Mutations in a minibinder against a Desulfurococcus SWIM zinc finger protein

The target is a SWIM zinc finger family protein from Desulfurococcus sp., possibly one domain of it.

Target sequence: MDVKDTRLKLEEDASRGVEARSVLPLVYEHRFVRLKTPGDRDIWVYMGPRSDYVVIPGTYCSCMDFSVRVVSRSSYPYCKHLLGLEVALRRNLYRNLEVGESDAVGIVREILSQGFSRTLRRLLK

Starting minibinder sequence: DEKEEEIEILEEALDQIEFLMEILEMLMKASDLDDKLLKKIKRARAHLRKWAKEVKKRYRKIVEEEKQ

This is the structural model for those sequences.
């Protein structure tokens, strides 16, 4: 599977239907956060109950499922976090957070080292 | 048209990939980096590079088709 397959399948499945409905809990729980950094460069984060992931809309997720099934094995076109973000974007159900560059870097560091970001949670309070 | 929309989507994705790659490079230069974190950063970079390659490949193909 390639990037075209991922994009087309996400567009198809983010429309109303069974697949879009399956990720609605993630969307209504407002698990997707846009980190708005200086210079108009965004980082998206999925905040899960046990793990956070960096997400690029329509393209990439740092979760193990994306790394293994999509990137390495090419056995499925996306992970649920990518589908969830696509639905969240279409429904405008995500949080916006303006952060400095050092906080954005720190959030990514915490996600990679600890699996979740305490900094992100502190800034959203 | 559909191809022009896809070109814009892929260009934005490549910009975001590049920004995340820059962040990973900054993290690798940190003086307080332990071996465990460095390994995790390198793994993330490797997966992102592999996927970025596919995004660039699709982008080049569409741009070339648009010229023809």
């Amino acid at each position: 599977m390639d990037v075209k397959d991922t994009r087309l399948k996400l567009e198809e499945d983010a429309s109303r239907g069974v697949e879009a409905r399956s990720v609605l809990p993630l969307v209504y729980e407002h698990r997707f956060v846009r980190l708005k950094t200086p210079g108009d460069r965004d980082i998206w984060v999925y905040m899960g109950p046990r793990s956070d992931y960096v997400v690029i809309p329509g393209t990439y997720c740092s979760c193990m499922d994306f790394s293994v099934r999509v990137v390495s094995r090419s056995s499925y076109p996306y992970c649920k976090h990518l589908l969830g973000l696509e639905v969240a974007l279409r429904r405008n159900l995500y949080r916006n957070l303006e952060v400095g560059e050092s906080d954005a870097v720190g959030i990514v560091r915490e996600i990679l080292s600890q699996g979740f970001s305490r900094t992100l949670r502190r800034l959203l309070k | 048209d559909e191809k022009e929309e896809e070109i814009e989507i892929l260009e934005e994705a490549l910009d975001q990939i590049e920004f995340l790659m820059e962040i990973l490079e900054m993290l690798m230069k940190a003086s307080d980096l332990d071996d465990k974190l460095l390994k995790k950063i390198k793994r993330a970079r490797a997966h992102l590079r592999k996927w970025a390659k596919e995004v660039k490949k699709r982008y080049r193909k569409i741009v070339e088709e648009e010229k023809q």

All structures here are computer models, so every effect on binding is a prediction rather than a measurement.

The first mutant changes the binder's alanine 13 to threonine and arginine 58 to tryptophan, and the modelled interface improves. In the first helix, Thr13 keeps the contact with target Thr59 and adds a hydrogen bond to target Arg7. In the second, Arg58 sat beside the like-charged target Lys4, whereas Trp58 packs against Val3, Lys4 and Arg7. Relieved repulsion and the added contacts may all contribute. This mutant becomes the parent sequence.

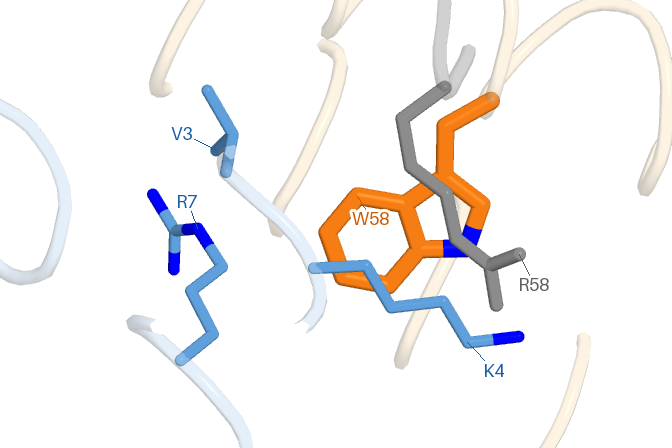
Arginine 58 to tryptophan, with the old side chain in gray, the new one in orange and target Val3, Lys4 and Arg7 in blue. In every panel, a dashed line is a polar contact in that particular model; some don't hold up in repeat predictions, and the text doesn't count them.

With leucine 37 to methionine and leucine 48 to phenylalanine, both in the second helix, predicted affinity falls. Leu37 rests on target Arg109, Leu112 and Ser113, while methionine reaches only Ser113 and Gln114. Phe48 adds target Ile56 to its contact with Tyr60, but binder Ile17 loses Ile56, which may reflect crowding. The parent sequence stays.

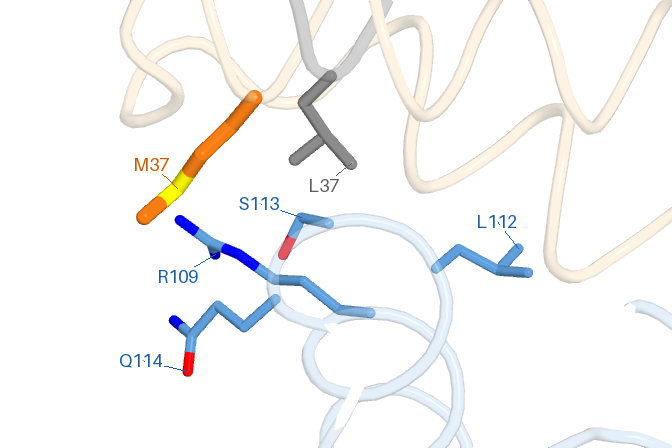
Leucine 37 to methionine, beside target Arg109, Leu112, Ser113 and Gln114.

Changing glutamate 6 to arginine and tryptophan 51 to tyrosine is predicted to boost binding. Glu6 has no stable partner in the parent sequence, and Arg6 forms a salt bridge with target Glu11, despite lying near target Arg7. Tyr51 still packs on target Val3 and Thr59, gives up Phe66 and Val71, and hydrogen bonds to Arg7 and the Gly58 backbone in place of the Thr59 backbone. Either mutation could be responsible, and both enter the parent sequence.

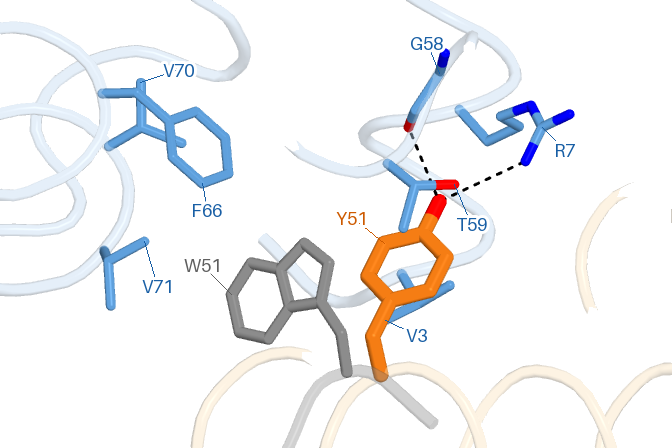
Tryptophan 51 to tyrosine, among target Val3, Arg7, Gly58, Thr59, Phe66 and Val71.

Arginine 6 to tyrosine with isoleucine 23 to valine leaves predicted affinity about the same. Tyr6 replaces the salt bridge to target Glu11 with a hydrogen bond and packing, so a charge may not be needed here. The shorter Val23 holds target Val105 and Val108 but no longer reaches Ile43. Neither is kept.

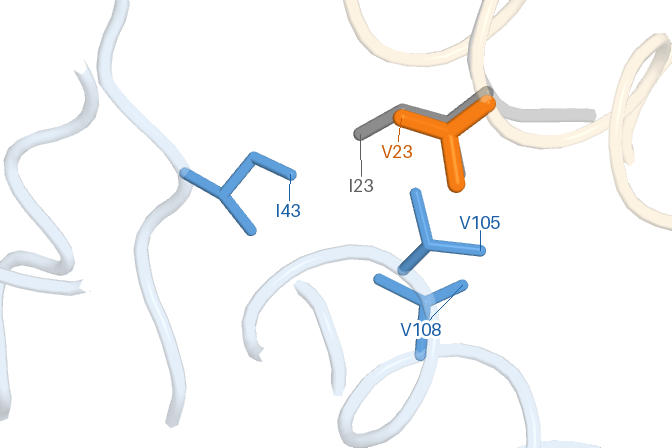
Isoleucine 23 to valine, facing target Ile43, Val105 and Val108.

In the loop between the binder's helices, aspartate 32 to threonine and aspartate 34 to serine make no appreciable difference to predicted binding. Thr32 loses the salt bridge to target Arg109, and position 34 has no lasting target contact with either residue. The bridge appears dispensable in this setting, and the parent sequence is unchanged.

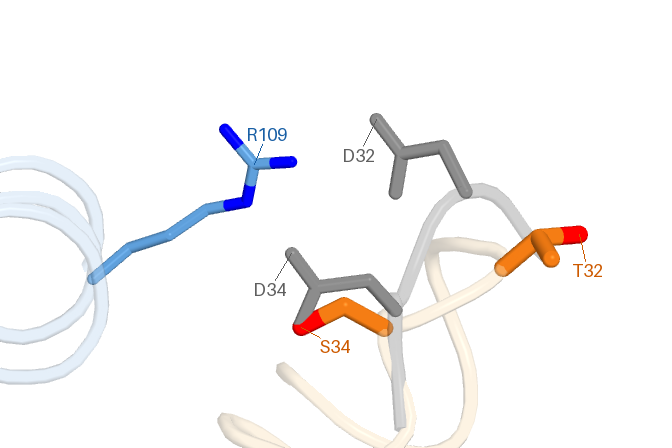
Aspartate 32 to threonine and aspartate 34 to serine, with target Arg109.

A mutant with phenylalanine 19 to isoleucine and leucine 48 to alanine is less likely to bind, by the model. The Phe19 ring covers strand residues Thr37, Arg41, Asp42 and Ile43 of the target, of which isoleucine retains only Arg41 and Ile43. Ala48 falls short of target Tyr60, and binder Leu20 loses target Ile43 and Val54. Less buried surface is the probable cost, and the mutant is dropped.

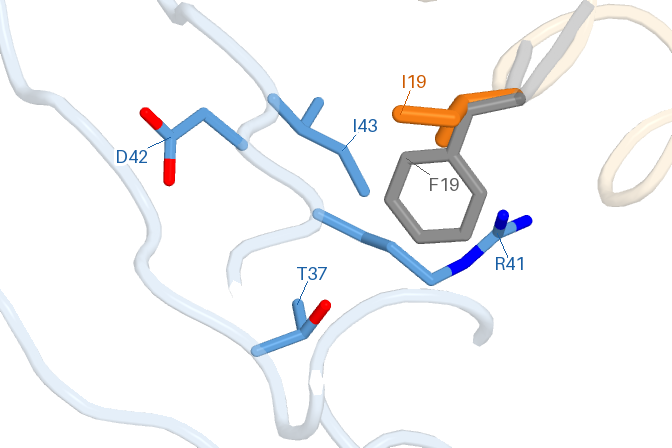
Phenylalanine 19 to isoleucine, against target Thr37, Arg41, Asp42 and Ile43.

Predicted affinity rises with glutamine 16 to arginine and glutamate 54 to methionine. Arg16 preserves the packing on target Ile56 and Pro57, and its long, positive side chain adds a salt bridge to Asp42. Met54 touches target Val3 as glutamate did, but offers it a nonpolar partner. The bridge is the more visible gain, though the mutations are not tested separately. Both join the parent sequence.

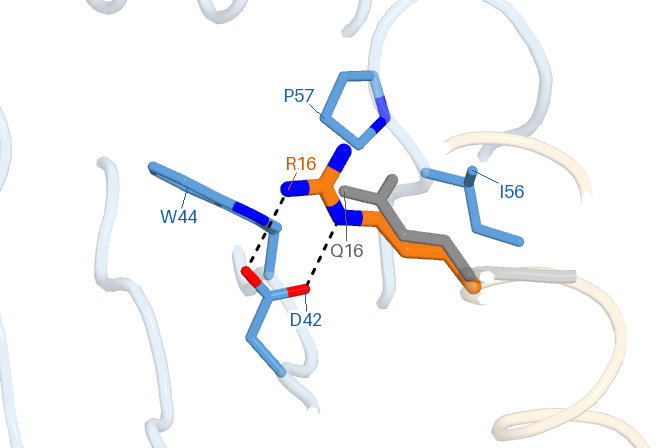
Glutamine 16 to arginine, near target Asp42, Trp44, Ile56 and Pro57.

Methionine 26 to threonine with lysine 57 to alanine has little effect on the modelled interface. Threonine still packs against target Val105, perhaps through its methyl group, and neither residue at position 57 engages the target. The parent sequence is retained.

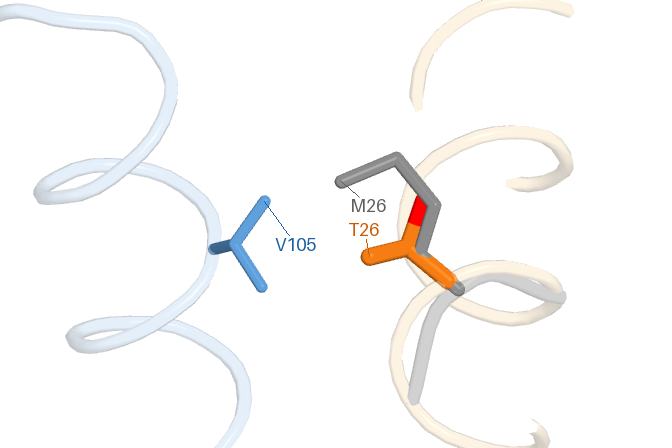
Methionine 26 to threonine, next to target Val105.

When arginine 16 goes to phenylalanine and methionine 54 to tryptophan, the modelled interface deteriorates. Phe16 packs on target Asp42, Trp44, Ile56 and Pro57 but cannot form the salt bridge, and Trp54 extends from target Val3 to Lys4. The wider contact does not pay, possibly because Asp42 now faces a nonpolar ring instead of a complementary charge. Both are discarded.

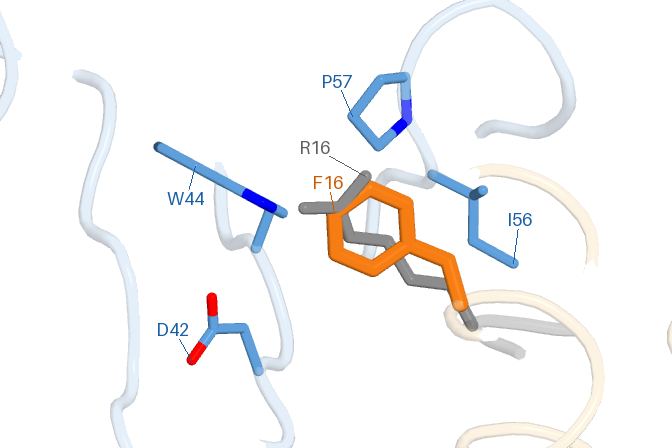
Arginine 16 to phenylalanine, with target Asp42, Trp44, Ile56 and Pro57.

Glutamate 22 to glutamine together with aspartate 32 to leucine is predicted to diminish binding. Each removes a salt bridge: Gln22 only grazes target Arg41, and Leu32 lets go of target Arg109. Since Thr32 was tolerated, the Glu22 bridge may matter more, although a leucine in the loop or the combined loss could also be the cause. The parent sequence stands.

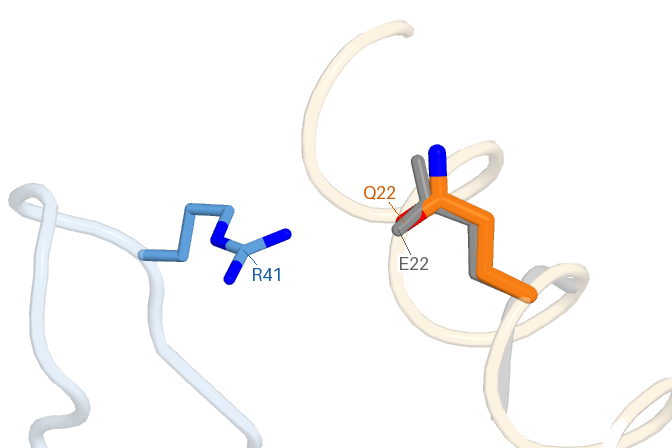
Glutamate 22 to glutamine, opposite target Arg41.

Predicted affinity holds steady with alanine 44 to isoleucine and methionine 54 to glutamine. Ala44 hardly reaches target Tyr60, whereas isoleucine packs on Tyr60 and Leu112. Gln54 keeps target Val3, hydrogen bonds to its backbone and touches Asp2. Binder Arg16, Leu20 and Leu37 lose some packing, which may offset these gains. Neither mutation is carried forward.

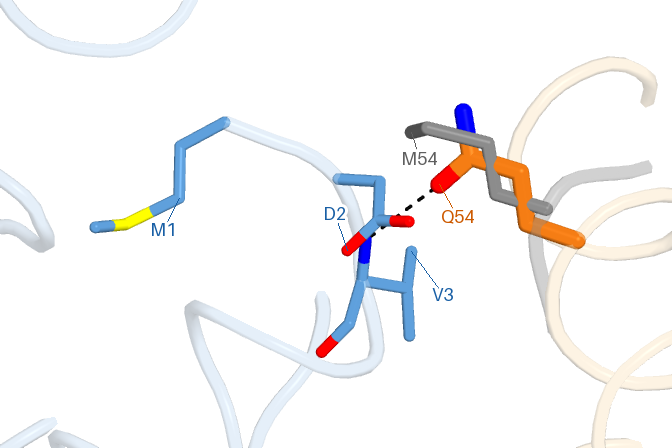
Methionine 54 to glutamine, by target Met1, Asp2 and Val3.

Lysine 3 to leucine and lysine 36 to arginine leave the binder about as likely to bind, by the model. Neither position makes a consistent target contact before or after, which probably explains the indifference. The parent sequence remains.

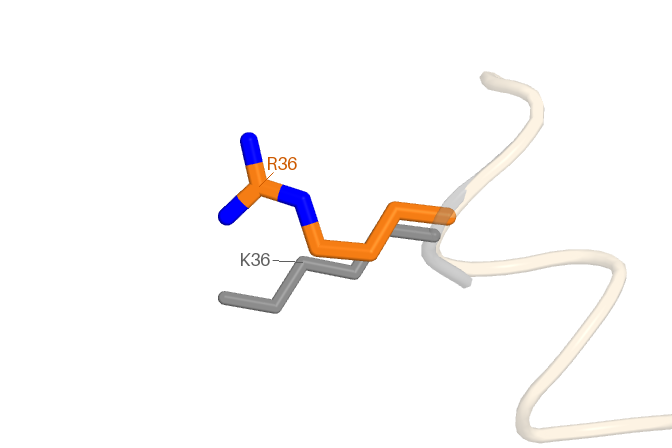
Lysine 36 to arginine, with no target residue near enough to draw.

Pairing alanine 44 to isoleucine with alanine 52 to aspartate gives essentially the same predicted affinity. Position 52 stays clear of the target. Ile44 again gains target Tyr60 and Leu112 while binder Arg16, Leu20 and Leu37 give up the same packing as before, suggesting that its bulk redistributes contact. The pair is not adopted.

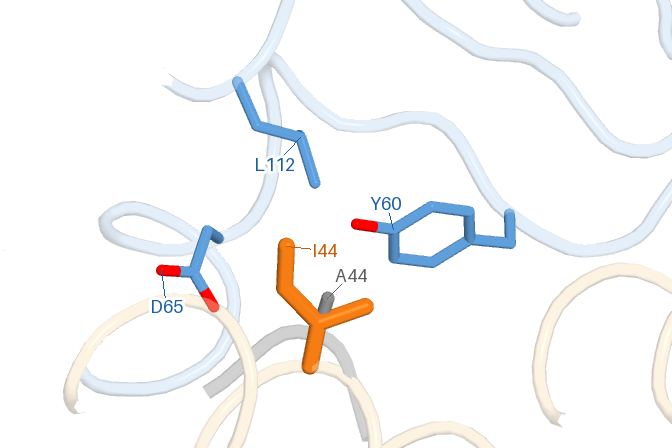
Alanine 44 to isoleucine, near target Tyr60, Asp65 and Leu112.

With threonine 13 to asparagine and leucine 20 to valine, predicted affinity decreases. Asn13 hydrogen bonds to target Thr59 instead of Arg7. Leu20 fills a hydrophobic patch formed by target Ile43, Val54, Ile56, Tyr60 and Val108, and the shorter valine reaches only Ile56. Underfilling this patch is the likelier cause, and the parent sequence keeps both of its residues.

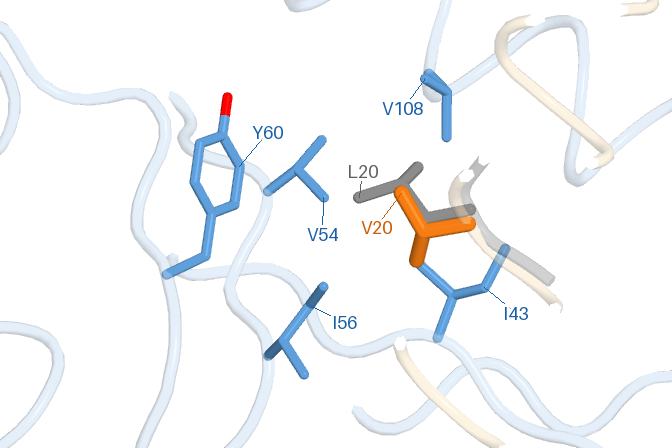
Leucine 20 to valine, amid target Ile43, Val54, Ile56, Tyr60 and Val108.

Alanine 44 to isoleucine with tyrosine 51 to leucine is roughly neutral for predicted binding. Leu51 keeps target Thr59 and gains Tyr60 but leaves Val3, Phe66 and Val71. Ile44 spreads over target Tyr60, Asp65, Phe66 and Leu112, perhaps compensating, while binder Leu20 loses part of its patch. The parent sequence does not change.

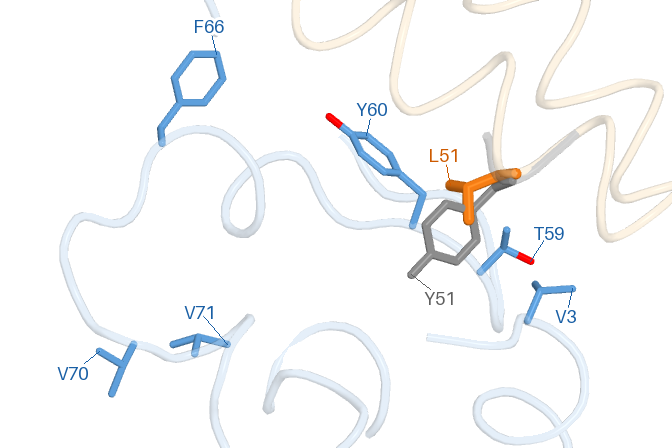
Tyrosine 51 to leucine, with target Val3, Thr59, Tyr60, Phe66 and Val71.

Leucine 24 to methionine and leucine 27 to glutamine make the binder far less likely to bind, by the model. In the parent sequence, Leu24 brushes target Val108 and Leu112, and Leu27 packs on Val105 and Arg109. The mutant cannot be placed reliably, so its contacts are unknown. A polar glutamine plausibly suits this largely nonpolar helix face poorly, but Met24 may contribute. Both are rejected.

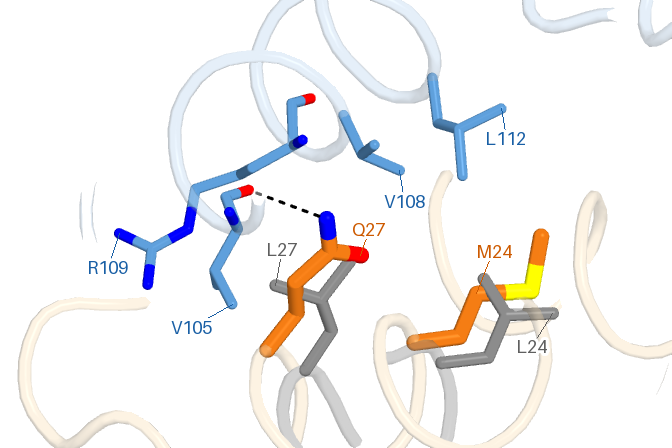
Leucine 27 to glutamine and leucine 24 to methionine, with target Val105, Val108, Arg109 and Leu112.

For leucine 27 to proline with leucine 48 to valine, predicted affinity falls sharply, and the model finds no dependable binding position. Proline lacks the backbone amide hydrogen that a helix needs and may disrupt the segment facing target Val105 and Arg109. Valine also shortens the side chain that met target Tyr60. The parent sequence is kept.

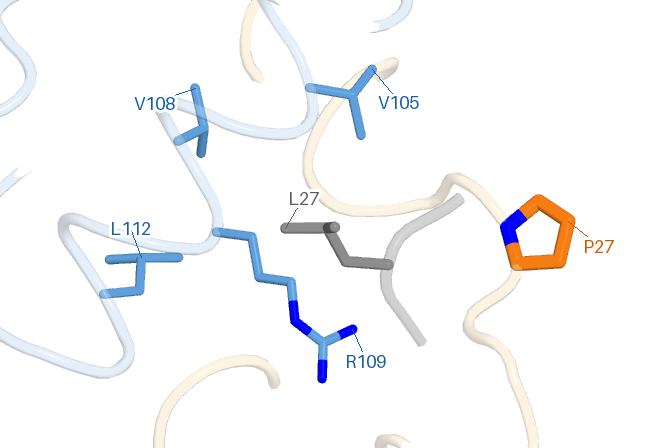
Leucine 27 to proline, laid onto the parent sequence's pose, with target Val105, Val108, Arg109 and Leu112.

With methionine 26 to serine and aspartate 32 to serine, the modelled interface deteriorates markedly. Ser26 makes only marginal contact with target Val105, as does Ser32 with Arg109, and binder His47 loses target Tyr60. Threonine was tolerated at each position in separate mutants, so weakening both holds on this target helix at once may matter, but the contacts do not explain so large a drop. Neither serine is kept.

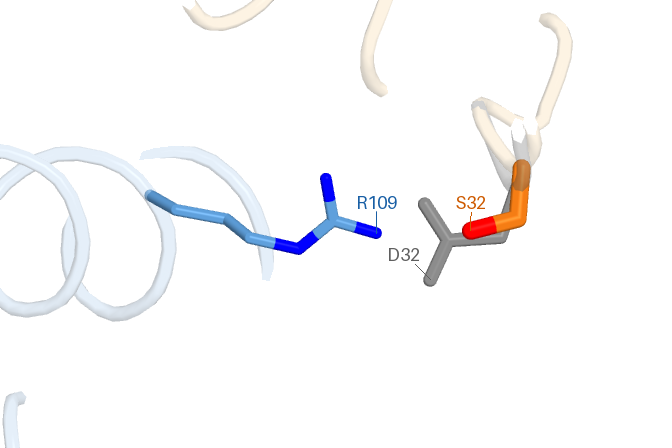
Aspartate 32 to serine, beside target Arg109.

Isoleucine 23 to methionine with leucine 24 to proline is predicted to diminish binding severely, and no trustworthy bound arrangement emerges. Ile23 normally sits between target Ile43, Val105 and Val108. Leu24 has little target contact to lose, so the proline more probably acts by distorting the first helix, although methionine may also fit poorly. This mutant is set aside.

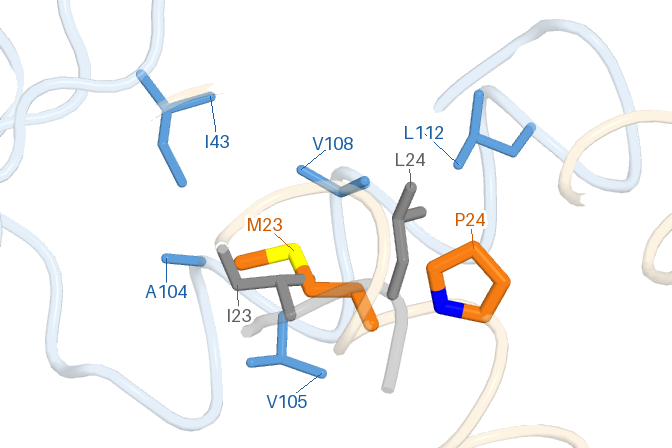
Isoleucine 23 to methionine and leucine 24 to proline, with target Ile43, Ala104, Val105, Val108 and Leu112.

The best design overall is the parent sequence carrying Arg6, Thr13, Arg16, Tyr51, Met54 and Trp58. It has a confidently modelled interface and is predicted to bind far better than the starting minibinder.

Final sequence: DEKEERIEILEETLDRIEFLMEILEMLMKASDLDDKLLKKIKRARAHLRKYAKMVKKWYRKIVEEEKQ

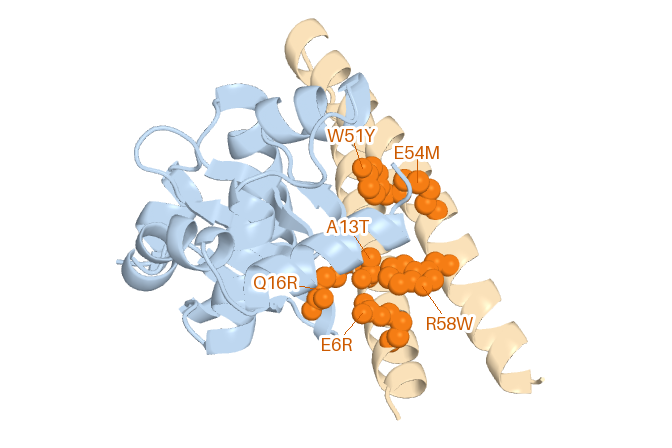
The final complex, with the target in pale blue, the binder in pale orange and side chains that differ from the start as orange spheres.

Because the mutations come in pairs, preferences at single positions are inferences. The predictions favor a hydrophobic center on the binder's first helix: an aromatic ring at 19 over target Thr37 to Ile43, leucine at 20 in the patch around target Val54 and Tyr60, and isoleucine or valine at 23 and leucine at 27 against the target helix bearing Val105. On the second helix they favor Leu37 by target Leu112, Leu48 on target Tyr60, and Tyr51 and Trp58 around target Val3, with methionine or glutamine at 54.

Around this center, the predictions favor complementary polar partners: Arg16 for target Asp42, Glu22 for Arg41, Thr13 for Arg7, and arginine or tyrosine at 6 for Glu11. They disfavor prolines in the first helix, a polar residue at 27, smaller side chains at 19, 20 or 48, and serines at both 26 and 32. Extra bulk at 16, 44, 48 or 54 brings new contacts but no predicted benefit in the pairings tried.